Reshaping a two-helix binder for a MerR family regulator

The surface covered by this binder is a stretch of helices on a MerR family transcriptional regulator from Paenibacillaceae. Leucines and other nonpolar residues run across it, interspersed with glutamates, arginines and glutamines. The binder, a miniprotein of 64 residues, lay against it as two helices joined by a loop. Every structure and binding effect described here was computed, and none was measured.

Target sequence: MKERYTVEEVCERFSVTARTLHYYEEIGLLSGVPRTEGGHRFYDDKIMQQLEQIVRMKEVLGISLQEIKVIMALEGRLGEIRSAYSQETEAEEKRKFLDQGEVELQFFLDRIDERLNKLQELRAGFQQRMDRVKQLKSASEQ

Starting binder: SERERERQRLAEEYLEEAMKAIDRFFAILREPSDKSKEEKRREARQAAEEATYYYKKFREVKAQ

Backbone model:
């Protein structure tokens, strides 16, 4: 298991530039980048996990960095709510956590459903265009 | 009342299932995989649809 990664290793693994990594840090998308006693950055497994999540959301959802930041913060809040809910024994307090979860779930579903539906619409339109090309090729060969 | 307690329990169960589906959504996006982008999108969509289903059930029970 490797505890530290060089900037070059990170850039190659995630297909990003050092400038991009510094930008992610500047805008708060990467947080908690550790420093040596000399003050130099190093990339550990925690940072690699953050980068993996950022890259995957970009690839899978095709959303902006600002949207990714919002969604990652939402994941954190939902996790906190669920943890507090599972530990709580008082019914009134549990209801407060359920109300908080309802608000966060609504926000999440509004943003993710819209994006996933848009990607499906684009795919369906592309398939229709491909089907038309196949029909035209068939007709010309006969 | 007993009916109200059962309604509350059911609402809690639906919300928990919705949150579990959201956890699966994030796990799909977080985990390293050989799966294609299209496969991961399909799996993420399924998890989001499950979350939506359970969230709607939660809202129906809570509104009673």
């Amino acid at each position: 298991m490797k505890e530290r990664y060089t900037v070059e290793e990170v850039c190659e693994r995630f297909s990003v530039t050092a400038r991009t990594l510094h930008y992610y840090e500047e805008i708060g998308l990467l947080s908690g980048v550790p420093r040596t006693e000399g003050g130099h950055r190093f990339y550990d497994d925690k940072i690699m996990q953050q980068l993996e999540q950022i890259v995957r959301m970009k690839e899978v959802l095709g959303i902006s960095l600002q949207e990714i930041k919002v969604i990652m913060a939402l994941e954190g809040r939902l996790g906190e709510i669920r943890s507090a809910y599972s530990q709580e024994t008082e019914a009134e307090e549990k209801r407060k956590f359920l109300d908080q979860g309802e608000v966060e779930l609504q926000f999440f579903l509004d943003r993710i459903d819209e994006r996933l539906n848009k990607l499906q619409e684009l795919r369906a339109g592309f398939q229709q265009r491909m089907d038309r090309v196949k029909q035209l090729k068939s007709a010309s060969e006969q | 009342s007993e009916r109200e307690r059962e309604r509350q329990r059911l609402a809690e169960e639906y919300l928990e299932e919705a949150m579990k589906a959201i956890d699966r959504f994030f796990a799909i996006l977080r985990e390293p995989s050989d799966k294609s982008k299209e496969e991961k999108r399909r799996e993420a969509r399924q998890a989001a649809e499950e979350a939506t289903y359970y969230y709607k059930k939660f809202r129906e029970v809570k509104a009673q």

Each round made a few replacements in the binder and compared the result with the working design, meaning the best version up to that point.

Round 1 made the replacements E16I, D23F and Y55F, which together appeared to favor predicted binding strongly. In the binder's first helix, I16 stayed against target Y85, while F23 traded a salt bridge with target R82 for packing against L78, G79 and R82. In the second helix, F55 lost the tyrosine's hydrogen bond to target Q106 but still rested on E102, L105, Q106 and L109. Nonpolar side chains plausibly suited this leucine-rich surface, though no single replacement could take the credit. All three entered the working design.

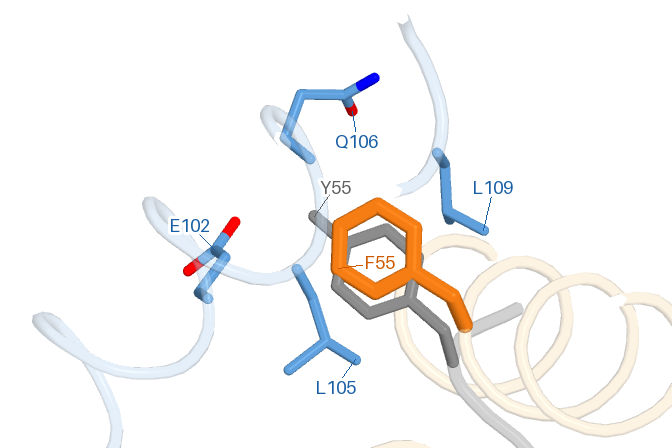
Binder Y55F, with the old side chain in gray, the new one in orange, and target E102, L105, Q106 and L109 in blue. The close-ups each come from a single predicted structure, whose polar contacts are dashed; a bond that most other predictions lack is treated as absent in the text.

In round 2, there was reason to expect that F26Y and R59W made binding much weaker. Binder F26 had nestled among target M57, I71, E75 and F108, and binder R59 had formed a hydrogen bond to target Q106. The variant could not be placed reliably on the target. Burying a hydroxyl in a mostly oily pocket may have been costly, as may the bulk of tryptophan. Neither was kept.

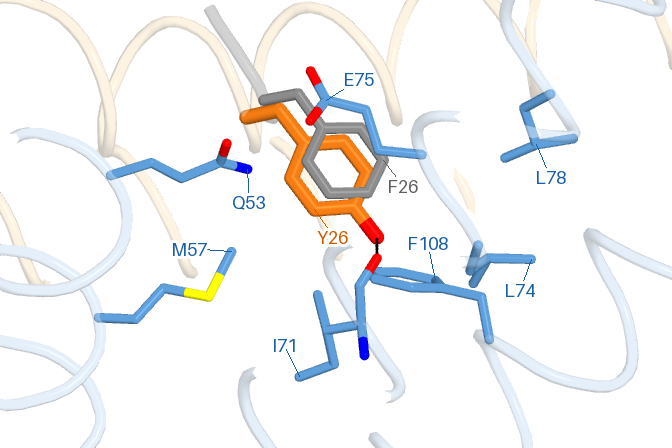
Binder F26Y among target M57, I71, L74, E75, L78 and F108.

For A48I and R59K in round 3, the binding prediction was favorable. Binder A48 had only grazed target L109 and L116, whereas the larger isoleucine reached F108 and I112. Binder K59 preserved the hydrogen bond to target Q106. Filling spare room beside the second helix is a reasonable explanation, although the replacements were not tested apart and some first-helix contacts were lost. Both were carried forward.

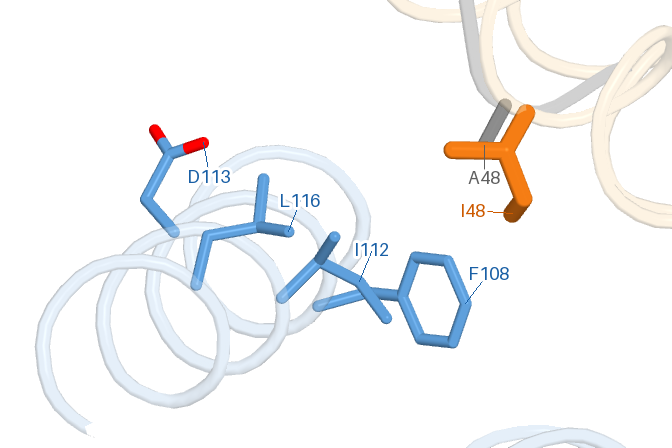
Binder A48I beside target F108, I112, D113 and L116.

The thing to know about E12K and I16L, in round 4, is that they left the modelled interaction about as strong as before. Binder position 12 lost its salt bridge to target R95 but still touched L98. Binder L16 also lay against target L98 and added contact with Y85. Either the changes offset each other or neither mattered much, and the working design stayed as it was.

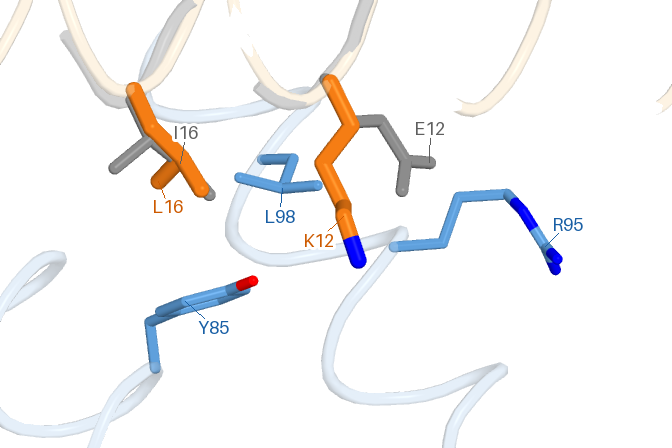
Binder E12K and I16L with target Y85, R95 and L98.

Taken as a pair, L15K and A44F in round 5 appeared to disfavor predicted binding heavily. Binder K15 gave up the leucine's contact with target L98 and formed salt bridges to D99 and E102. Binder F44 pressed against target V60 and L61, where alanine had hardly reached V60. These attractive-looking contacts did not explain the drop. Perhaps the salt bridges could not repay the lost leucine packing, or the new ring crowded its neighbors. The pair was discarded.

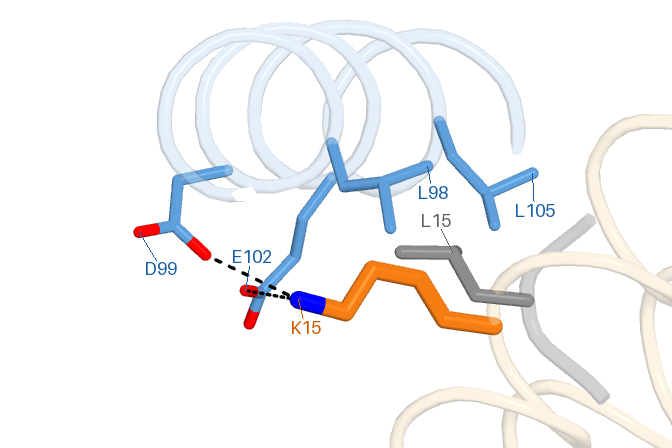
Binder L15K near target L98, D99, E102 and L105.

Round 6 brought F23D and F55E, and with them reason to expect much weaker binding. Binder D23 regained its salt bridge to target R82 at the expense of packing on L78 and G79. Binder E55 still met target L105, Q106 and L109, but no longer E102. A carboxylate is probably a poor substitute for an aromatic ring between leucines and another acid, though the two effects were not separated. Both phenylalanines stayed in the working design.

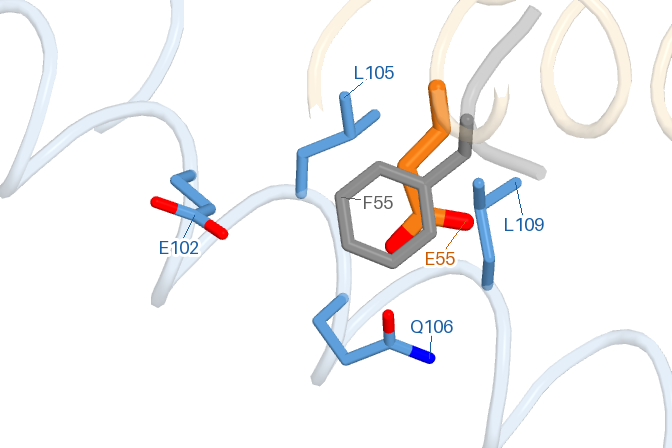
Binder F55E facing target E102, L105, Q106 and L109.

The prediction for E12K, A18P and M19Q in round 7 was very unfavorable. Binder E12 had paired with target R95, binder A18 had skimmed target L105, and binder M19 had rested on target G101. No dependable model of the new complex emerged. Since E12K had been tolerated in round 4, suspicion fell on the proline, which breaks a helix's backbone hydrogen bonding, and on the more polar glutamine. None was retained.

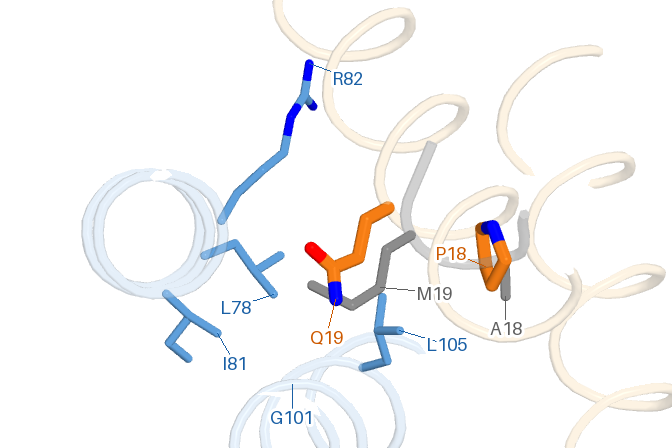
Binder M19Q and A18P with target L78, I81, R82, G101 and L105.

What stood out about R30K, E31Y and A51I in round 8 was that they strengthened the predicted interaction. Binder K30 kept the salt bridge to target E75 and gained a backbone hydrogen bond to R56. In the binder's loop, position 31 lost its own backbone bond to that arginine. Binder A51 had made no consistent contact, but isoleucine reached target F108 and L109, plausibly extending the nonpolar core of the interface. All three joined the working design.

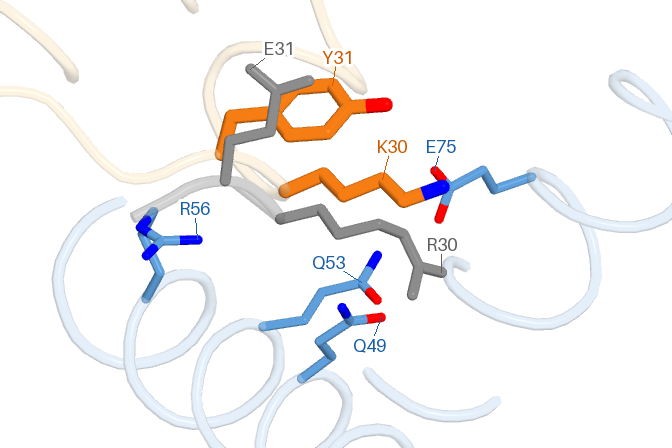
Binder R30K and E31Y near target Q49, Q53, R56 and E75.

Taken together, F23W and L29S in round 9 appeared neutral for computed binding. Binder W23 kept the phenylalanine's contacts and added target E75. Binder S29 held on to target M57 and the backbone hydrogen bond to R56, but fell short of V60 and L61, which leucine had covered. A gain at one site may have balanced a loss at the other. Neither was adopted.

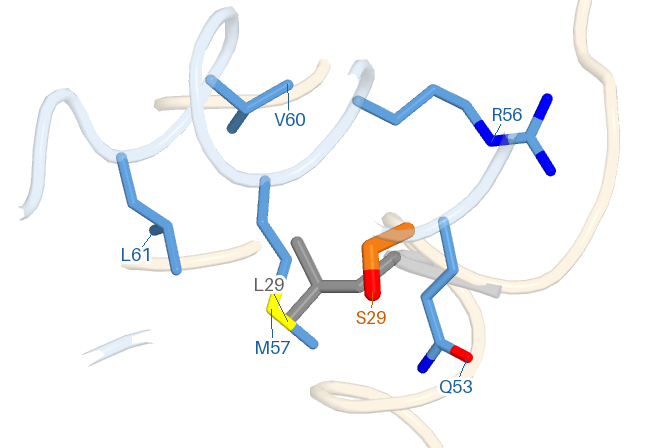
Binder L29S beside target Q53, R56, M57, V60 and L61.

In round 10, E12W, L29Q and F55L were expected to make binding far weaker. The original side chains had covered separate nonpolar patches on the target: L98 for binder E12, M57, V60 and L61 for binder L29, and L105 and L109 for binder F55. Disturbing all of these at once may have been too much, but without a trustworthy placement the cause remained open. The working design was unchanged.

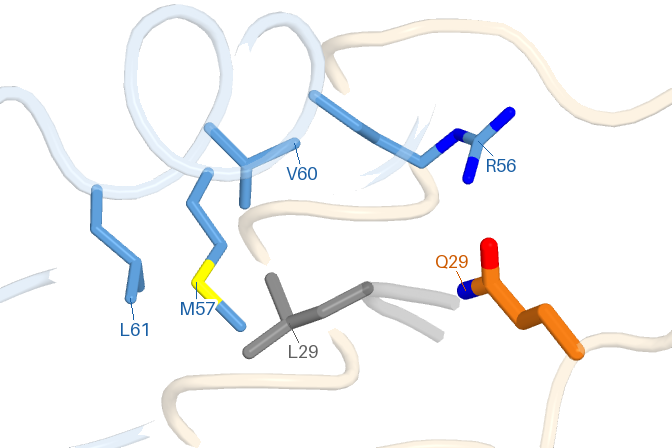
Binder L29Q, laid onto the earlier design's pose, with target R56, M57, V60 and L61.

For K40E, R41K and F58M in round 11, the forecast was essentially no effect on binding. Binder E40 turned a like-charge encounter with target R56 into a salt bridge. Binder K41, however, lost the arginine's hydrogen bonds to the backbone of target E59 and V60, and simply leaned on E59. Binder M58 touched target E102 as phenylalanine had. The gains and losses may have cancelled, and the set was left behind.

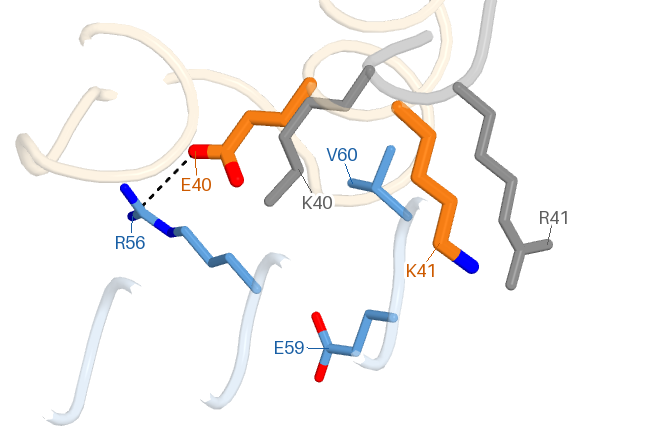
Binder R41K and K40E opposite target R56, E59 and V60.

The main point about L15P, A18K and K40A in round 12 is that they greatly weakened the modelled interaction. Binder L15 had sat against target L98 and E102, binder A18 near target L105, and binder K40 on target V60. The variant's position was too uncertain to read new contacts. A proline within the first helix and a charge beside a target leucine were both plausible liabilities. Nothing was carried forward.

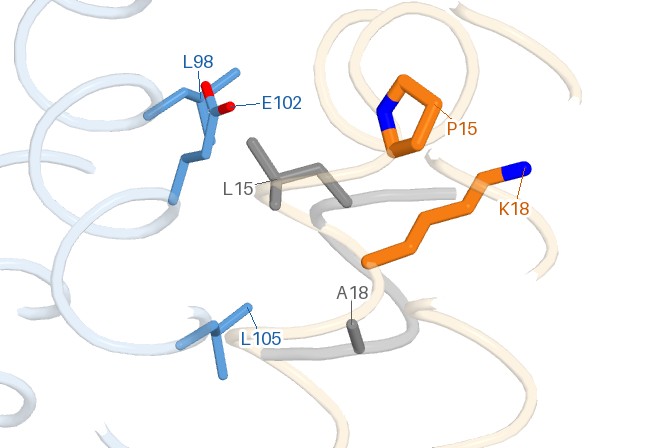
Binder L15P and A18K, laid onto the earlier design's pose, with target L98, E102 and L105.

As a group, M19V, F26W and L29D in round 13 appeared to disfavor predicted binding severely. Binder M19 had spanned target L78, G101 and L105, binder F26 had met target L74, E75 and L78, and binder L29 had covered the patch around target M57. Again there was no reliable complex to inspect. Valine may have been too short, tryptophan too large or aspartate too polar, and all were dropped.

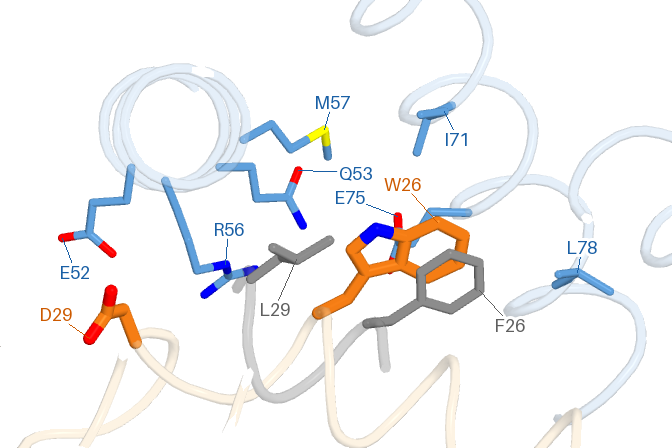
Binder F26W and L29D with target R56, M57, I71, E75 and L78.

With E12F, F23D and K40H in round 14, there was reason to expect binding that was neither stronger nor weaker. Binder F12 added target R95 to its contact with L98, binder D23 swapped ring packing for the salt bridge to target R82, and binder H40 settled against target R56. That aspartate was tolerated here suggests F55E was the larger problem in round 6, although its new companions may have masked a cost. The working design stood.

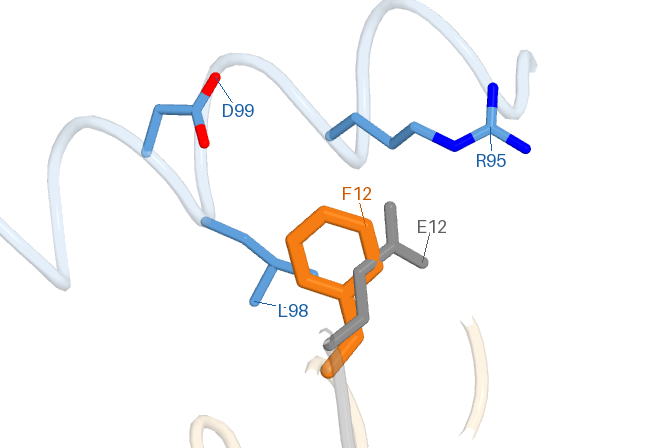
Binder E12F beside target R95, L98 and D99.

For F25L, K30R and Y31E in round 15, the computed verdict was little change. Binder L25 kept target F108 but lost L61. Binder R30 maintained the salt bridge to target E75, and binder E31 recovered its backbone bond to target R56. Undoing two of the round 8 replacements at no evident cost pointed toward A51I as the source of that gain, though F25L blurred the comparison. The variant was set aside.

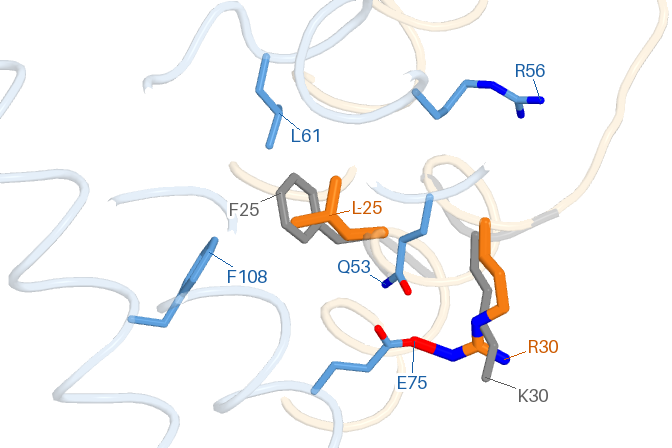
Binder K30R and F25L with target Q53, R56, L61, E75 and F108.

The thing to know about L15K and P32E, in round 16, is that they weakened the predicted interaction. Binder K15 again exchanged contact with target L98 for salt bridges to D99 and E102. In the binder's loop, P32 had just brushed target R56, whereas glutamate came close to the like charge of target E52. That repulsion may have contributed, but a second setback involving L15K suggested that leucine suited this site better. Neither replacement was kept.

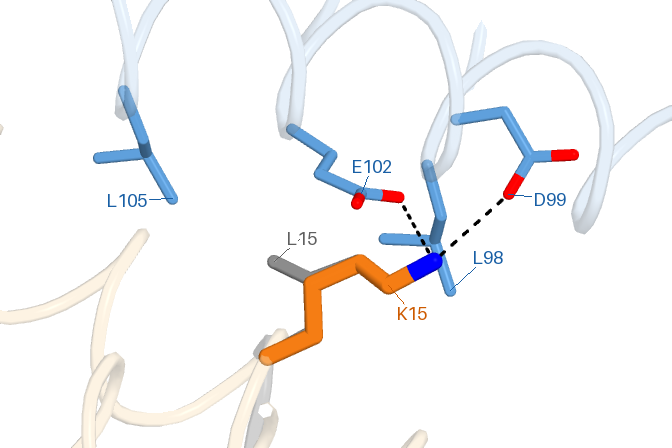
Binder L15K with target L98, D99, E102 and L105.

The best design overall was the one from round 8, predicted to bind far better than the start. It carried E16I, D23F, R30K, E31Y, A48I, A51I, Y55F and R59K.

Final binder: SERERERQRLAEEYLIEAMKAIFRFFAILKYPSDKSKEEKRREARQAIEEITYYFKKFKEVKAQ

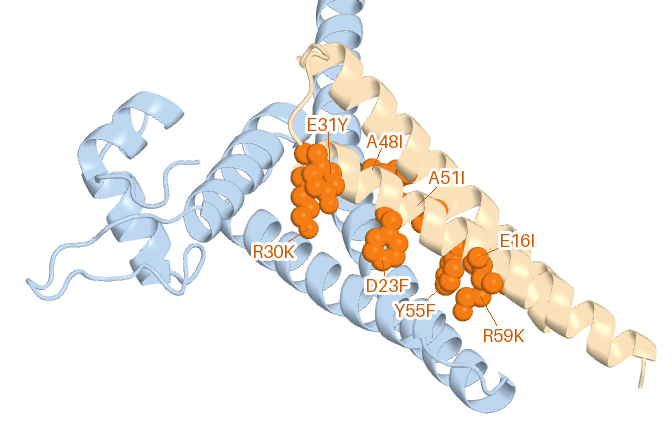
The whole final complex, with the target in pale blue, the binder in pale orange and the side chains that differ from the start as orange spheres.

Against this target, the predictions favored a broad nonpolar face spread over both binder helices. On the first, L15, M19, I22, F25, F26 and L29 covered the target from L98 and L105, across L78 and F108, to M57, V60 and L61. On the second, a branched I51 and an aromatic F55 met target L105, F108 and L109. Binder I16 and I48 arrived in successful rounds but were not steady contacts in the final model. Positive side chains complemented the target's acids, with binder K30 at target E75 and binder K59 and K62 at target E102.

Binder positions 12, 23, 31 and 40 accepted quite different side chains in the combinations tried, and a new salt bridge was no guarantee of stronger predicted binding. The predictions disfavored variants with proline in the first helix, a charge at 15, 18, 29 or 55, a substitute for M19, or a larger ring at 26. Those replacements always came with others, so each warning is an inference. Together they favor keeping the helices intact, matching the target's leucines with well-fitted nonpolar side chains, and leaving charges to the edges.